Interviewer: The starting design is a 115-residue nanobody: QLQLVESGGGLVQAGGSMRLSCAASRNIILYAVGWHRQAPGKQRELVAKIIFNYKAYADSVKGRFTISRDNTKNTVYLQMNSLKVEDTAVYYCAATDIFTKEAYWGQGTQVTVSS

Its target is a DUF4437 domain-containing protein from Gammaproteobacteria, or possibly one domain of it: MKKFILLIASIIFSQALHAADDIKSVVLKEEKKQFVTVMDPIQFADVYGDASTKSYGRFGKFPANFETPMHVHSHGYRAIVVKGLMTNPFGDEKNAPVMKPGSFWSVKAGDNHKTACVSDVSCEFFVYSEHSFDFKVVDEK

The predicted pose of the binder on its target:
Amino acid sequence: MKKFILLIASIIFSQALHAADDIKSVVLKEEKKQFVTVMDPIQFADVYGDASTKSYGRFGKFPANFETPMHVHSHGYRAIVVKGLMTNPFGDEKNAPVMKPGSFWSVKAGDNHKTACVSDVSCEFFVYSEHSFDFKVVDEK
Amino acid sequence: QLQLVESGGGLVQAGGSMRLSCAASRNIILYAVGWHRQAPGKQRELVAKIIFNYKAYADSVKGRFTISRDNTKNTVYLQMNSLKVEDTAVYYCAATDIFTKEAYWGQGTQVTVSS
């Protein structure tokens, strides 16, 4: 009985340790990105996780001169510009900074914002979050 | 169930203009909305599409046709200028949910361009 109880505790403890460390080693070369249309015309190329259900990291692609409507997310994210020139105005911001490649931005859950590709070439960014992604349009005036 | 109703079709002289309307039964901001056309004996083809501020056109209509939307009226428009006899077709409005990909179609409106 005591040996059997110790064996069960060991199995449970081992599974708990694996659940706490879900980071995976990964390399994704540029030419191996697989962009798919998720929200026409917005494309994503997944790197890790699953944006529909859990934490994720993925490349996003916007067409040239594309702007989202005003929207919010249930969970925040962080992003880095990879190609093109982008803006991310919050609320009624009129003169949001133009972000060149290497620029960073983040969005807090519930913050009204737009995201735009403001260059004549398409834009690409890397976006990641500890939580799933959603997209809720806010009424504009 | 999203319902789409086209209007504004009819007879027009070549070189003329016409505006089609697609009225939706509810808000369509999260839909890709497109105008398709089918000429007699031909396959249905996409003419123009709008999603948010993004617009796309078939090469045959670029510079002549303009798609637009008025979200307060749940309506998408197709402004057709410099009409040609080859623009004669039944024009269909279609809306595709950007998340589920479920598509909805109107009944169509006839556009006839006479020489």

How does the nanobody sit?

Designer: Every structure and every effect on binding here is a computed prediction, with nothing measured. Numbering runs sequentially along each chain, without an antibody scheme.

In CDR2, Lys49 forms a salt bridge with target Asp40, and Ile51 rests against the same aspartate. Binder Phe52, Asn53 and Tyr54 gather around target Phe66. From CDR1, Leu30 meets target Phe135 and Val137. In CDR3, Ile98 and Phe99 lie against target Met39, while Lys101 hydrogen-bonds to the backbone of target Val38. This design is our first template, the running best on which each trial is built.

Interviewer: The first trial is Asn53 to Trp. What does the asparagine do, and what happens without it?

Designer: It touches target Phe66 and Glu67 and hydrogen-bonds to the Glu67 backbone. The variant ranks worse and has no reliable predicted pose. Probably the bulky indole cannot reproduce the small amide's hydrogen bond.

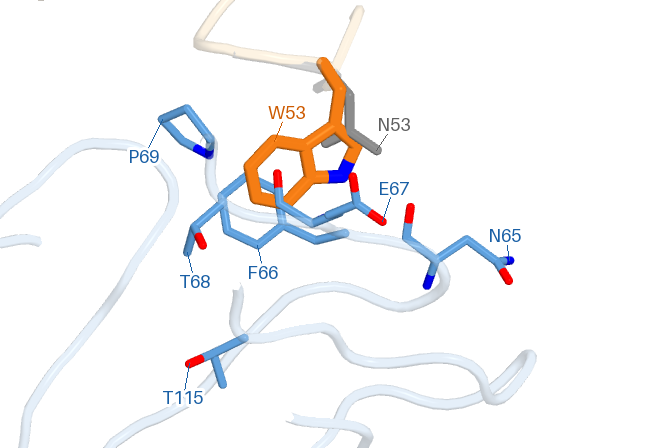
Asn53 to Trp, overlaid on the earlier pose, with the old side chain gray, the new one orange and target residues, including Phe66 and Glu67, blue. In every panel, a dashed line is a polar contact in that particular model; the text follows the consensus of the predictions, so the two can differ.

Interviewer: What about Ile51 to Val, at the position resting on target Asp40?

Designer: Predicted affinity is far higher, and Val51 enters the template. Valine keeps the Asp40 contact and adds target Pro41. It has the same branching as isoleucine with one carbon fewer, which may let the target loop settle closer.

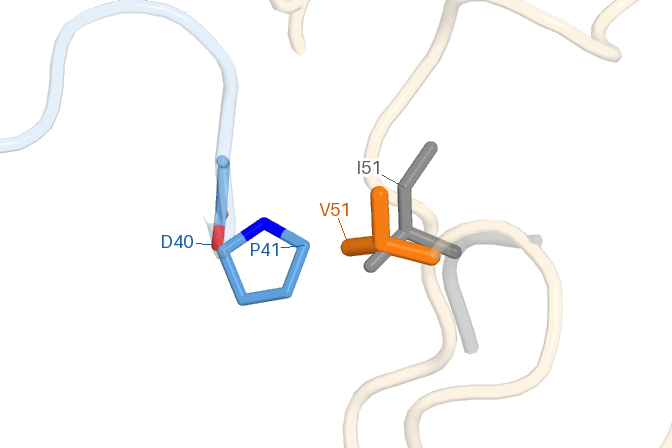
Ile51 to Val beside target Asp40 and Pro41.

Interviewer: Binder Phe52 lies against target Phe66, Pro69 and Phe135. How does Phe52 to Val fare?

Designer: It ranks far worse than the template, and the binder cannot be placed with confidence. Valine is hydrophobic, but probably too short to span those three rings.

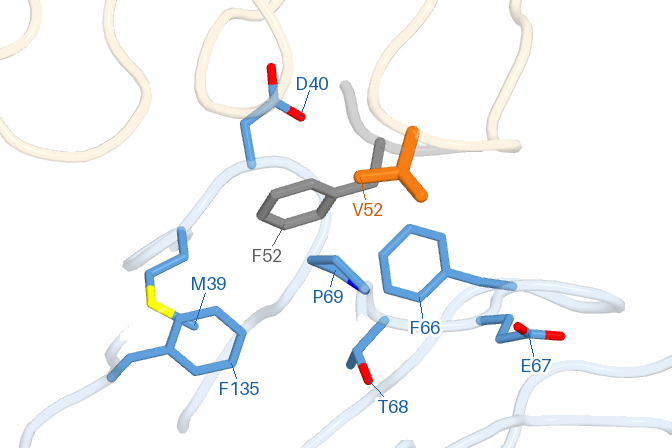
Phe52 to Val near target Phe66, Pro69 and Phe135.

Interviewer: And Val51 to Arg, replacing the side chain that meets target Asp40 and Pro41?

Designer: That is predicted to destabilize the complex greatly, and no dependable pose emerges. Arginine could in principle pair with the aspartate, but binder Lys49 already does, and there may be no room for such a long side chain.

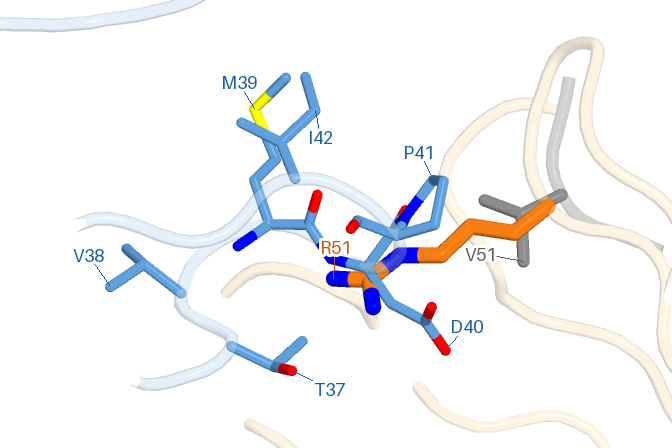
Val51 to Arg, overlaid on the earlier pose, near target Met39, Asp40 and Pro41.

Interviewer: In CDR1, Ala32 only grazes target Asp40. What does Ala32 to Asp do?

Designer: Predicted affinity is much lower. The pose is uncertain, but a negative charge this close to the target's aspartate would plausibly repel it.

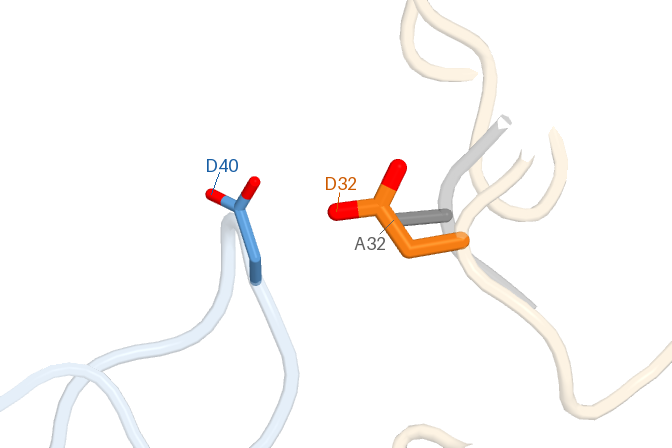
Ala32 to Asp beside target Asp40.

Interviewer: Suppose that lightly touching methyl group becomes a larger, uncharged one, with Ala32 to Leu?

Designer: It ranks far worse, so Ala32 stays. Leucine does press against target Asp40, but binder Val51 loses its own contact there. This suggests that bulk at position 32 disturbs the neighbouring fit even without a charge.

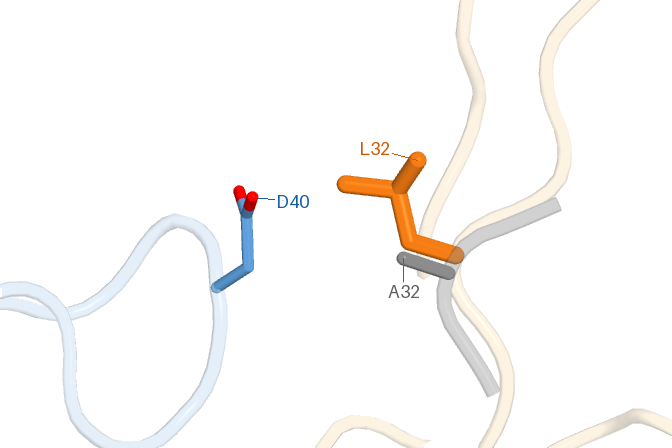
Ala32 to Leu beside target Asp40.

Interviewer: Phe52 to Gln replaces the ring among target Phe66, Pro69 and Phe135 with an amide. What follows?

Designer: Far lower predicted affinity, with no trustworthy pose. A flexible, polar side chain is probably a poor partner for that nonpolar patch, since burying an amide costs it hydrogen bonds with water.

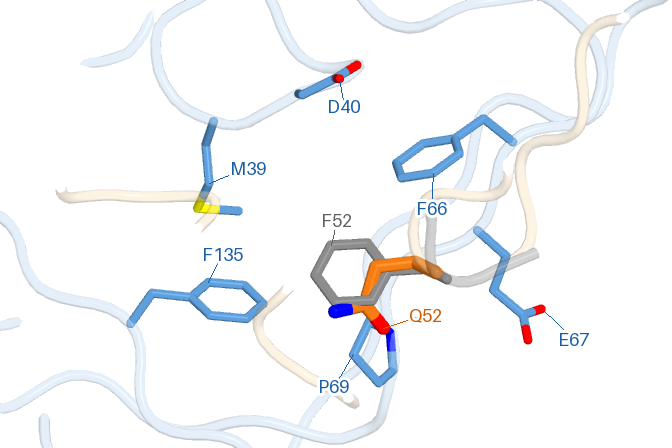
Phe52 to Gln, overlaid on the earlier pose, near target Phe66, Pro69 and Phe135.

Interviewer: Over in CDR3, what comes of Ile98 to Tyr?

Designer: In this template, Ile98 just brushes target Val38, Met39 and Asp40. The substitution ranks worse. Yet tyrosine lies against Met39 and Asp40 and hydrogen-bonds to the backbone of both, so the contacts don't explain the result.

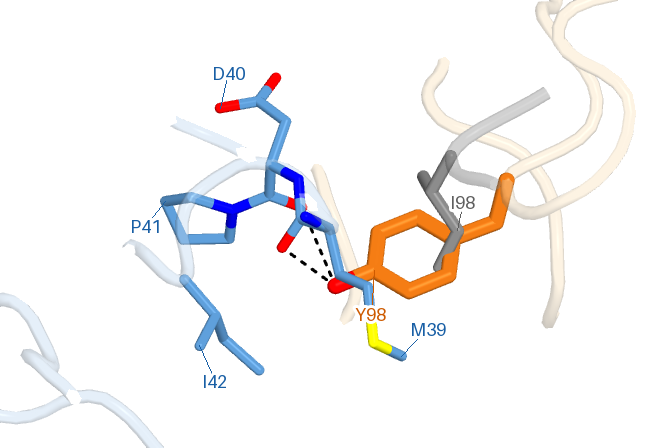
Ile98 to Tyr beside target Met39 and Asp40.

Interviewer: Its neighbour Phe99 touches target Met39 and Phe135. How does Phe99 to His compare?

Designer: Predicted affinity is about unchanged, and the template keeps phenylalanine. Histidine holds on to target Met39 but no longer reaches Phe135, so that second contact may contribute little from this position.

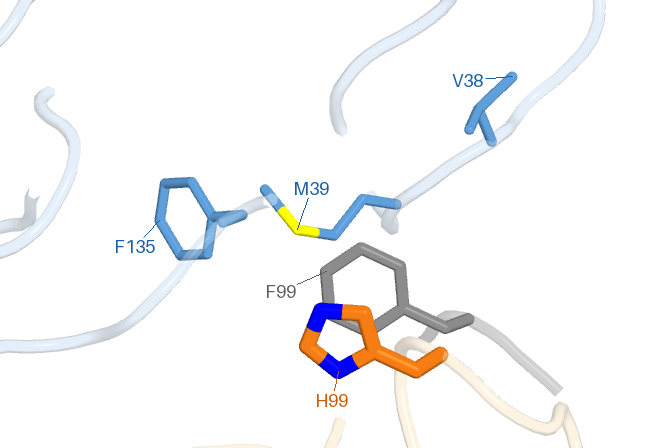
Phe99 to His near target Val38, Met39 and Phe135.

Interviewer: What about Ile98 to Pro, where the isoleucine skims target Val38 through Asp40?

Designer: It is predicted to destabilize the complex severely, leaving no convincing pose. Proline restricts the backbone and removes its amide hydrogen, so it may distort CDR3. Light contact does not mean that a position will accept anything.

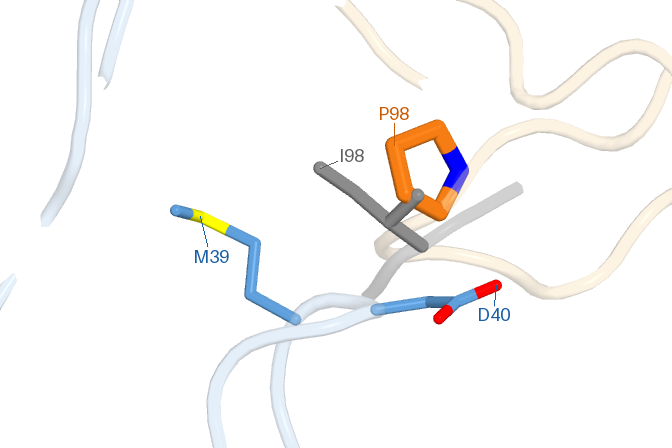
Ile98 to Pro near target Met39 and Asp40.

Interviewer: Binder Tyr54 sits against target Pro41, Pro63 and Phe66. What happens with Tyr54 to Met?

Designer: The variant ranks worse. Methionine reaches the same partners. Elsewhere, binder Ile98 gains packing and a backbone-to-backbone hydrogen bond with target Asp40, while binder Lys101 loses its bond to target Val38. A flat ring may suit the prolines and phenylalanine better, and the changes in CDR3 suggest that the binder shifts without it.

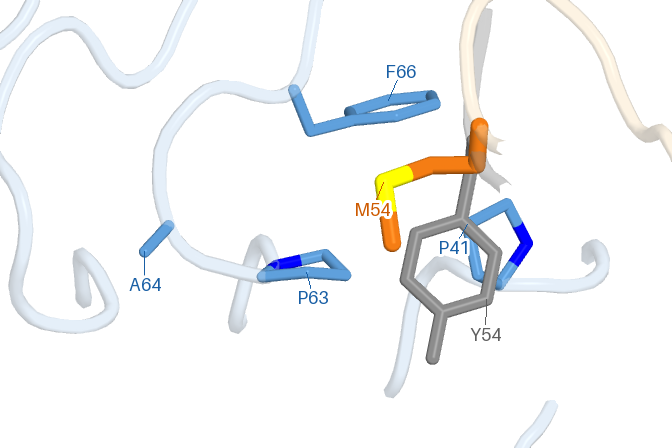
Tyr54 to Met among target Pro41, Pro63 and Phe66.

Interviewer: Take Phe52 to Leu, at the contact with target Phe66, Pro69 and Phe135. Where does that rank?

Designer: Far worse, and its placement is unresolved. Leucine is nonpolar and larger than valine, so hydrophobicity alone seems insufficient. The patch probably needs the reach and flat face of an aromatic ring.

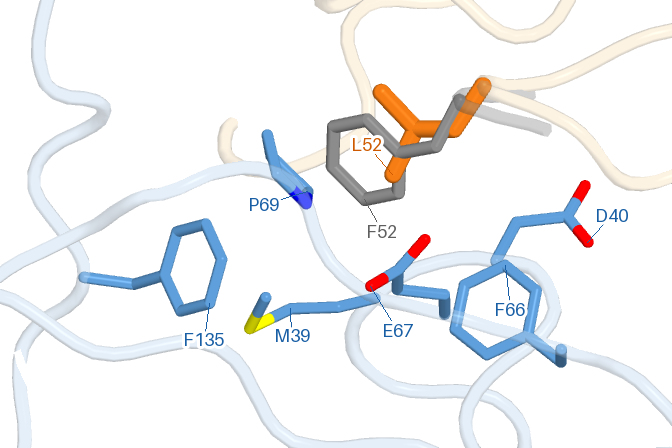
Phe52 to Leu near target Phe66, Pro69 and Phe135.

Interviewer: And Phe52 to Trp, facing those same target residues?

Designer: That is predicted to stabilize the complex greatly, so the template now carries Trp52 along with Val51. Tryptophan retains target Phe66, Pro69 and Phe135 and adds Thr68. Its broader aromatic surface likely covers the patch more completely.

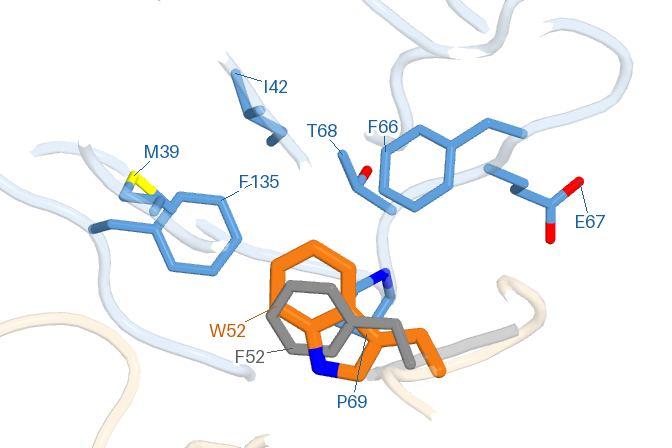
Phe52 to Trp among target Phe66, Thr68, Pro69 and Phe135.

Interviewer: On this template, Val51 still touches target Asp40 and Pro41. What does Val51 to Arg do here?

Designer: It again ranks far worse, with no reliable pose. Tryptophan next door apparently cannot compensate for a long, charged residue at position 51.

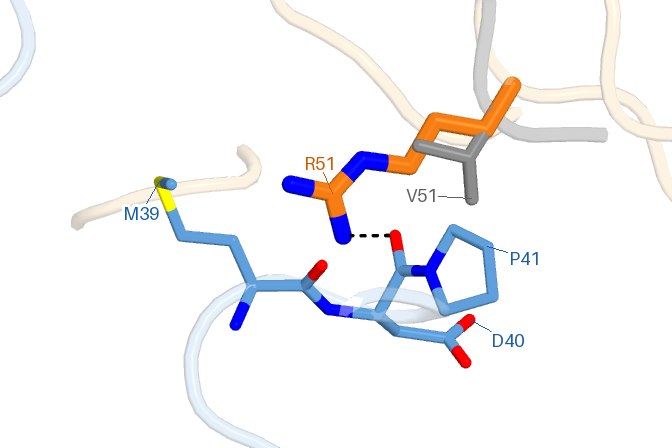
Val51 to Arg near target Met39, Asp40 and Pro41.

Interviewer: Binder Leu30 now rests on target Val137. What is the effect of Leu30 to Val?

Designer: The two rank about level, and Leu30 stays. Valine also reaches target Val137, so a smaller aliphatic side chain seems enough for this contact.

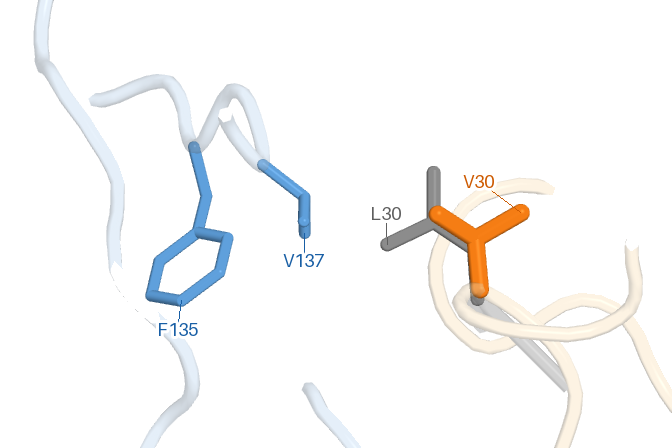
Leu30 to Val near target Phe135 and Val137.

Interviewer: Val51 to Phe puts a ring where valine meets target Asp40 and Pro41. How does it do?

Designer: Predicted affinity is far lower. Phenylalanine contacts Pro41 but loses Asp40. Isoleucine, arginine and phenylalanine are all larger than valine and all rank below it, which points to limited space beside this loop.

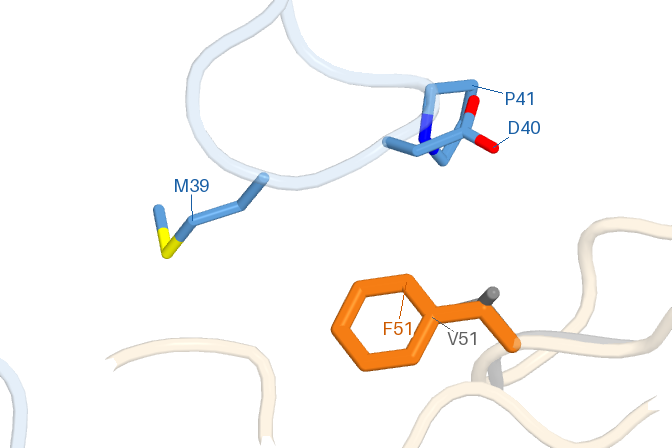
Val51 to Phe near target Met39, Asp40 and Pro41.

Interviewer: What about Leu30 to Trp, at the contact with target Val137?

Designer: It ranks far worse. Tryptophan reaches target Pro69 and Phe135 as well as Val137, but binder Ile29 comes off Val137 and binder Asn53 comes off target Phe66. The large ring may gain its contacts by pushing the rest of the interface out of position.

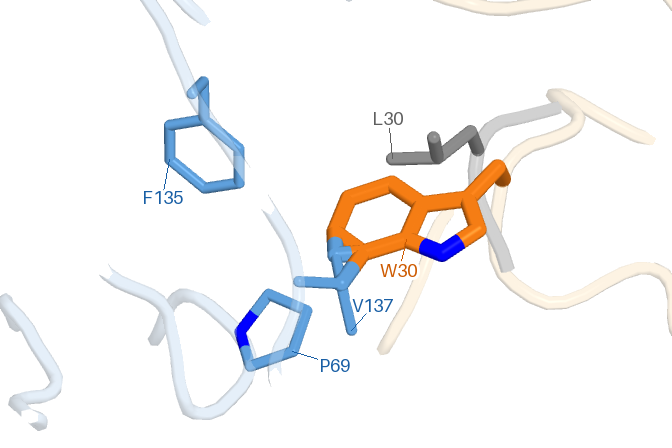
Leu30 to Trp near target Pro69, Phe135 and Val137.

Interviewer: Binder Ile29 also leans on target Val137. What happens with Ile29 to Gly?

Designer: Predicted affinity is lower. Glycine makes no consistent contact with the target. In CDR2, Trp52 loses target Thr68, while Asn53 loses both its contact with target Phe66 and a hydrogen bond to the backbone of target Asn65. The isoleucine may help hold the binder at the angle CDR2 needs, or glycine may simply loosen CDR1.

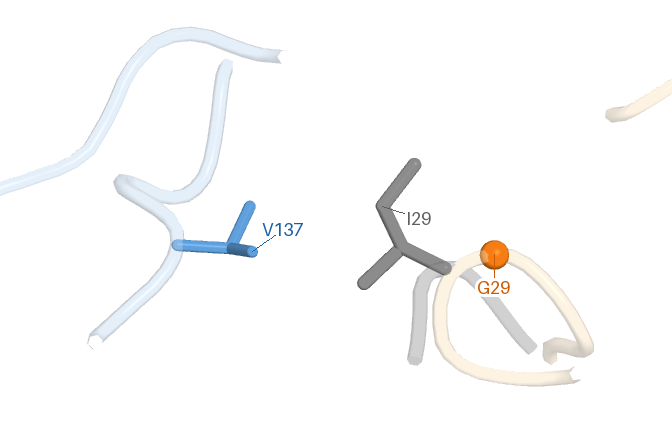
Ile29 to Gly beside target Val137.

Interviewer: Which design is best overall?

Designer: The one carrying Ile51 to Val and Phe52 to Trp. It ranks far better than the start, and its interface is predicted with confidence. Its sequence is: QLQLVESGGGLVQAGGSMRLSCAASRNIILYAVGWHRQAPGKQRELVAKIVWNYKAYADSVKGRFTISRDNTKNTVYLQMNSLKVEDTAVYYCAATDIFTKEAYWGQGTQVTVSS

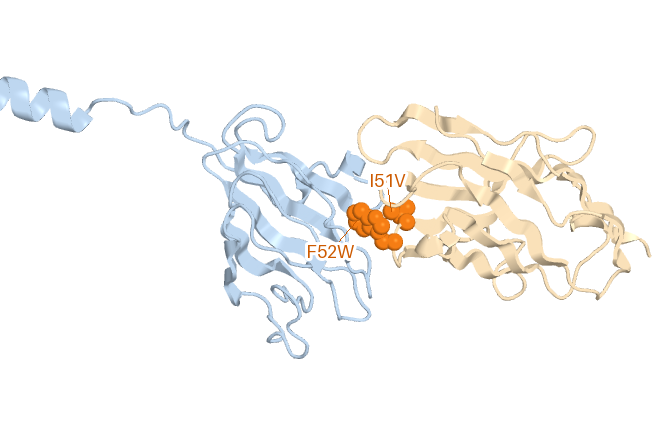
The whole final complex, with the target pale blue, the binder pale orange and the side chains that differ from the start as orange spheres.

Interviewer: So what does this target want from a binder?

Designer: The predictions favor a closely fitted CDR2. Binder position 52 does best with a broad aromatic ring across target Phe66, Thr68, Pro69 and Phe135, and position 51 with a small, branched valine against target Asp40 and Pro41. Asn53 supplies hydrogen bonds to the target backbone at Asn65 and Glu67, and Tyr54 lays a ring against target Pro41, Pro63 and Phe66. The best design also keeps the Lys49 salt bridge and the Lys101 hydrogen bond, although no trial tests either lysine.

Around that core, they favor moderate aliphatic side chains at binder positions 29 and 30 for target Val137, a small alanine at 32, isoleucine at 98, and phenylalanine or histidine at 99 for target Met39. They disfavor extra bulk at 30, 32, 51 and 53, an acid at 32, loss of the ring at 52 or 54, glycine at 29, and proline or tyrosine at 98. A larger side chain is favored only where it appears to extend an existing contact without displacing its neighbours.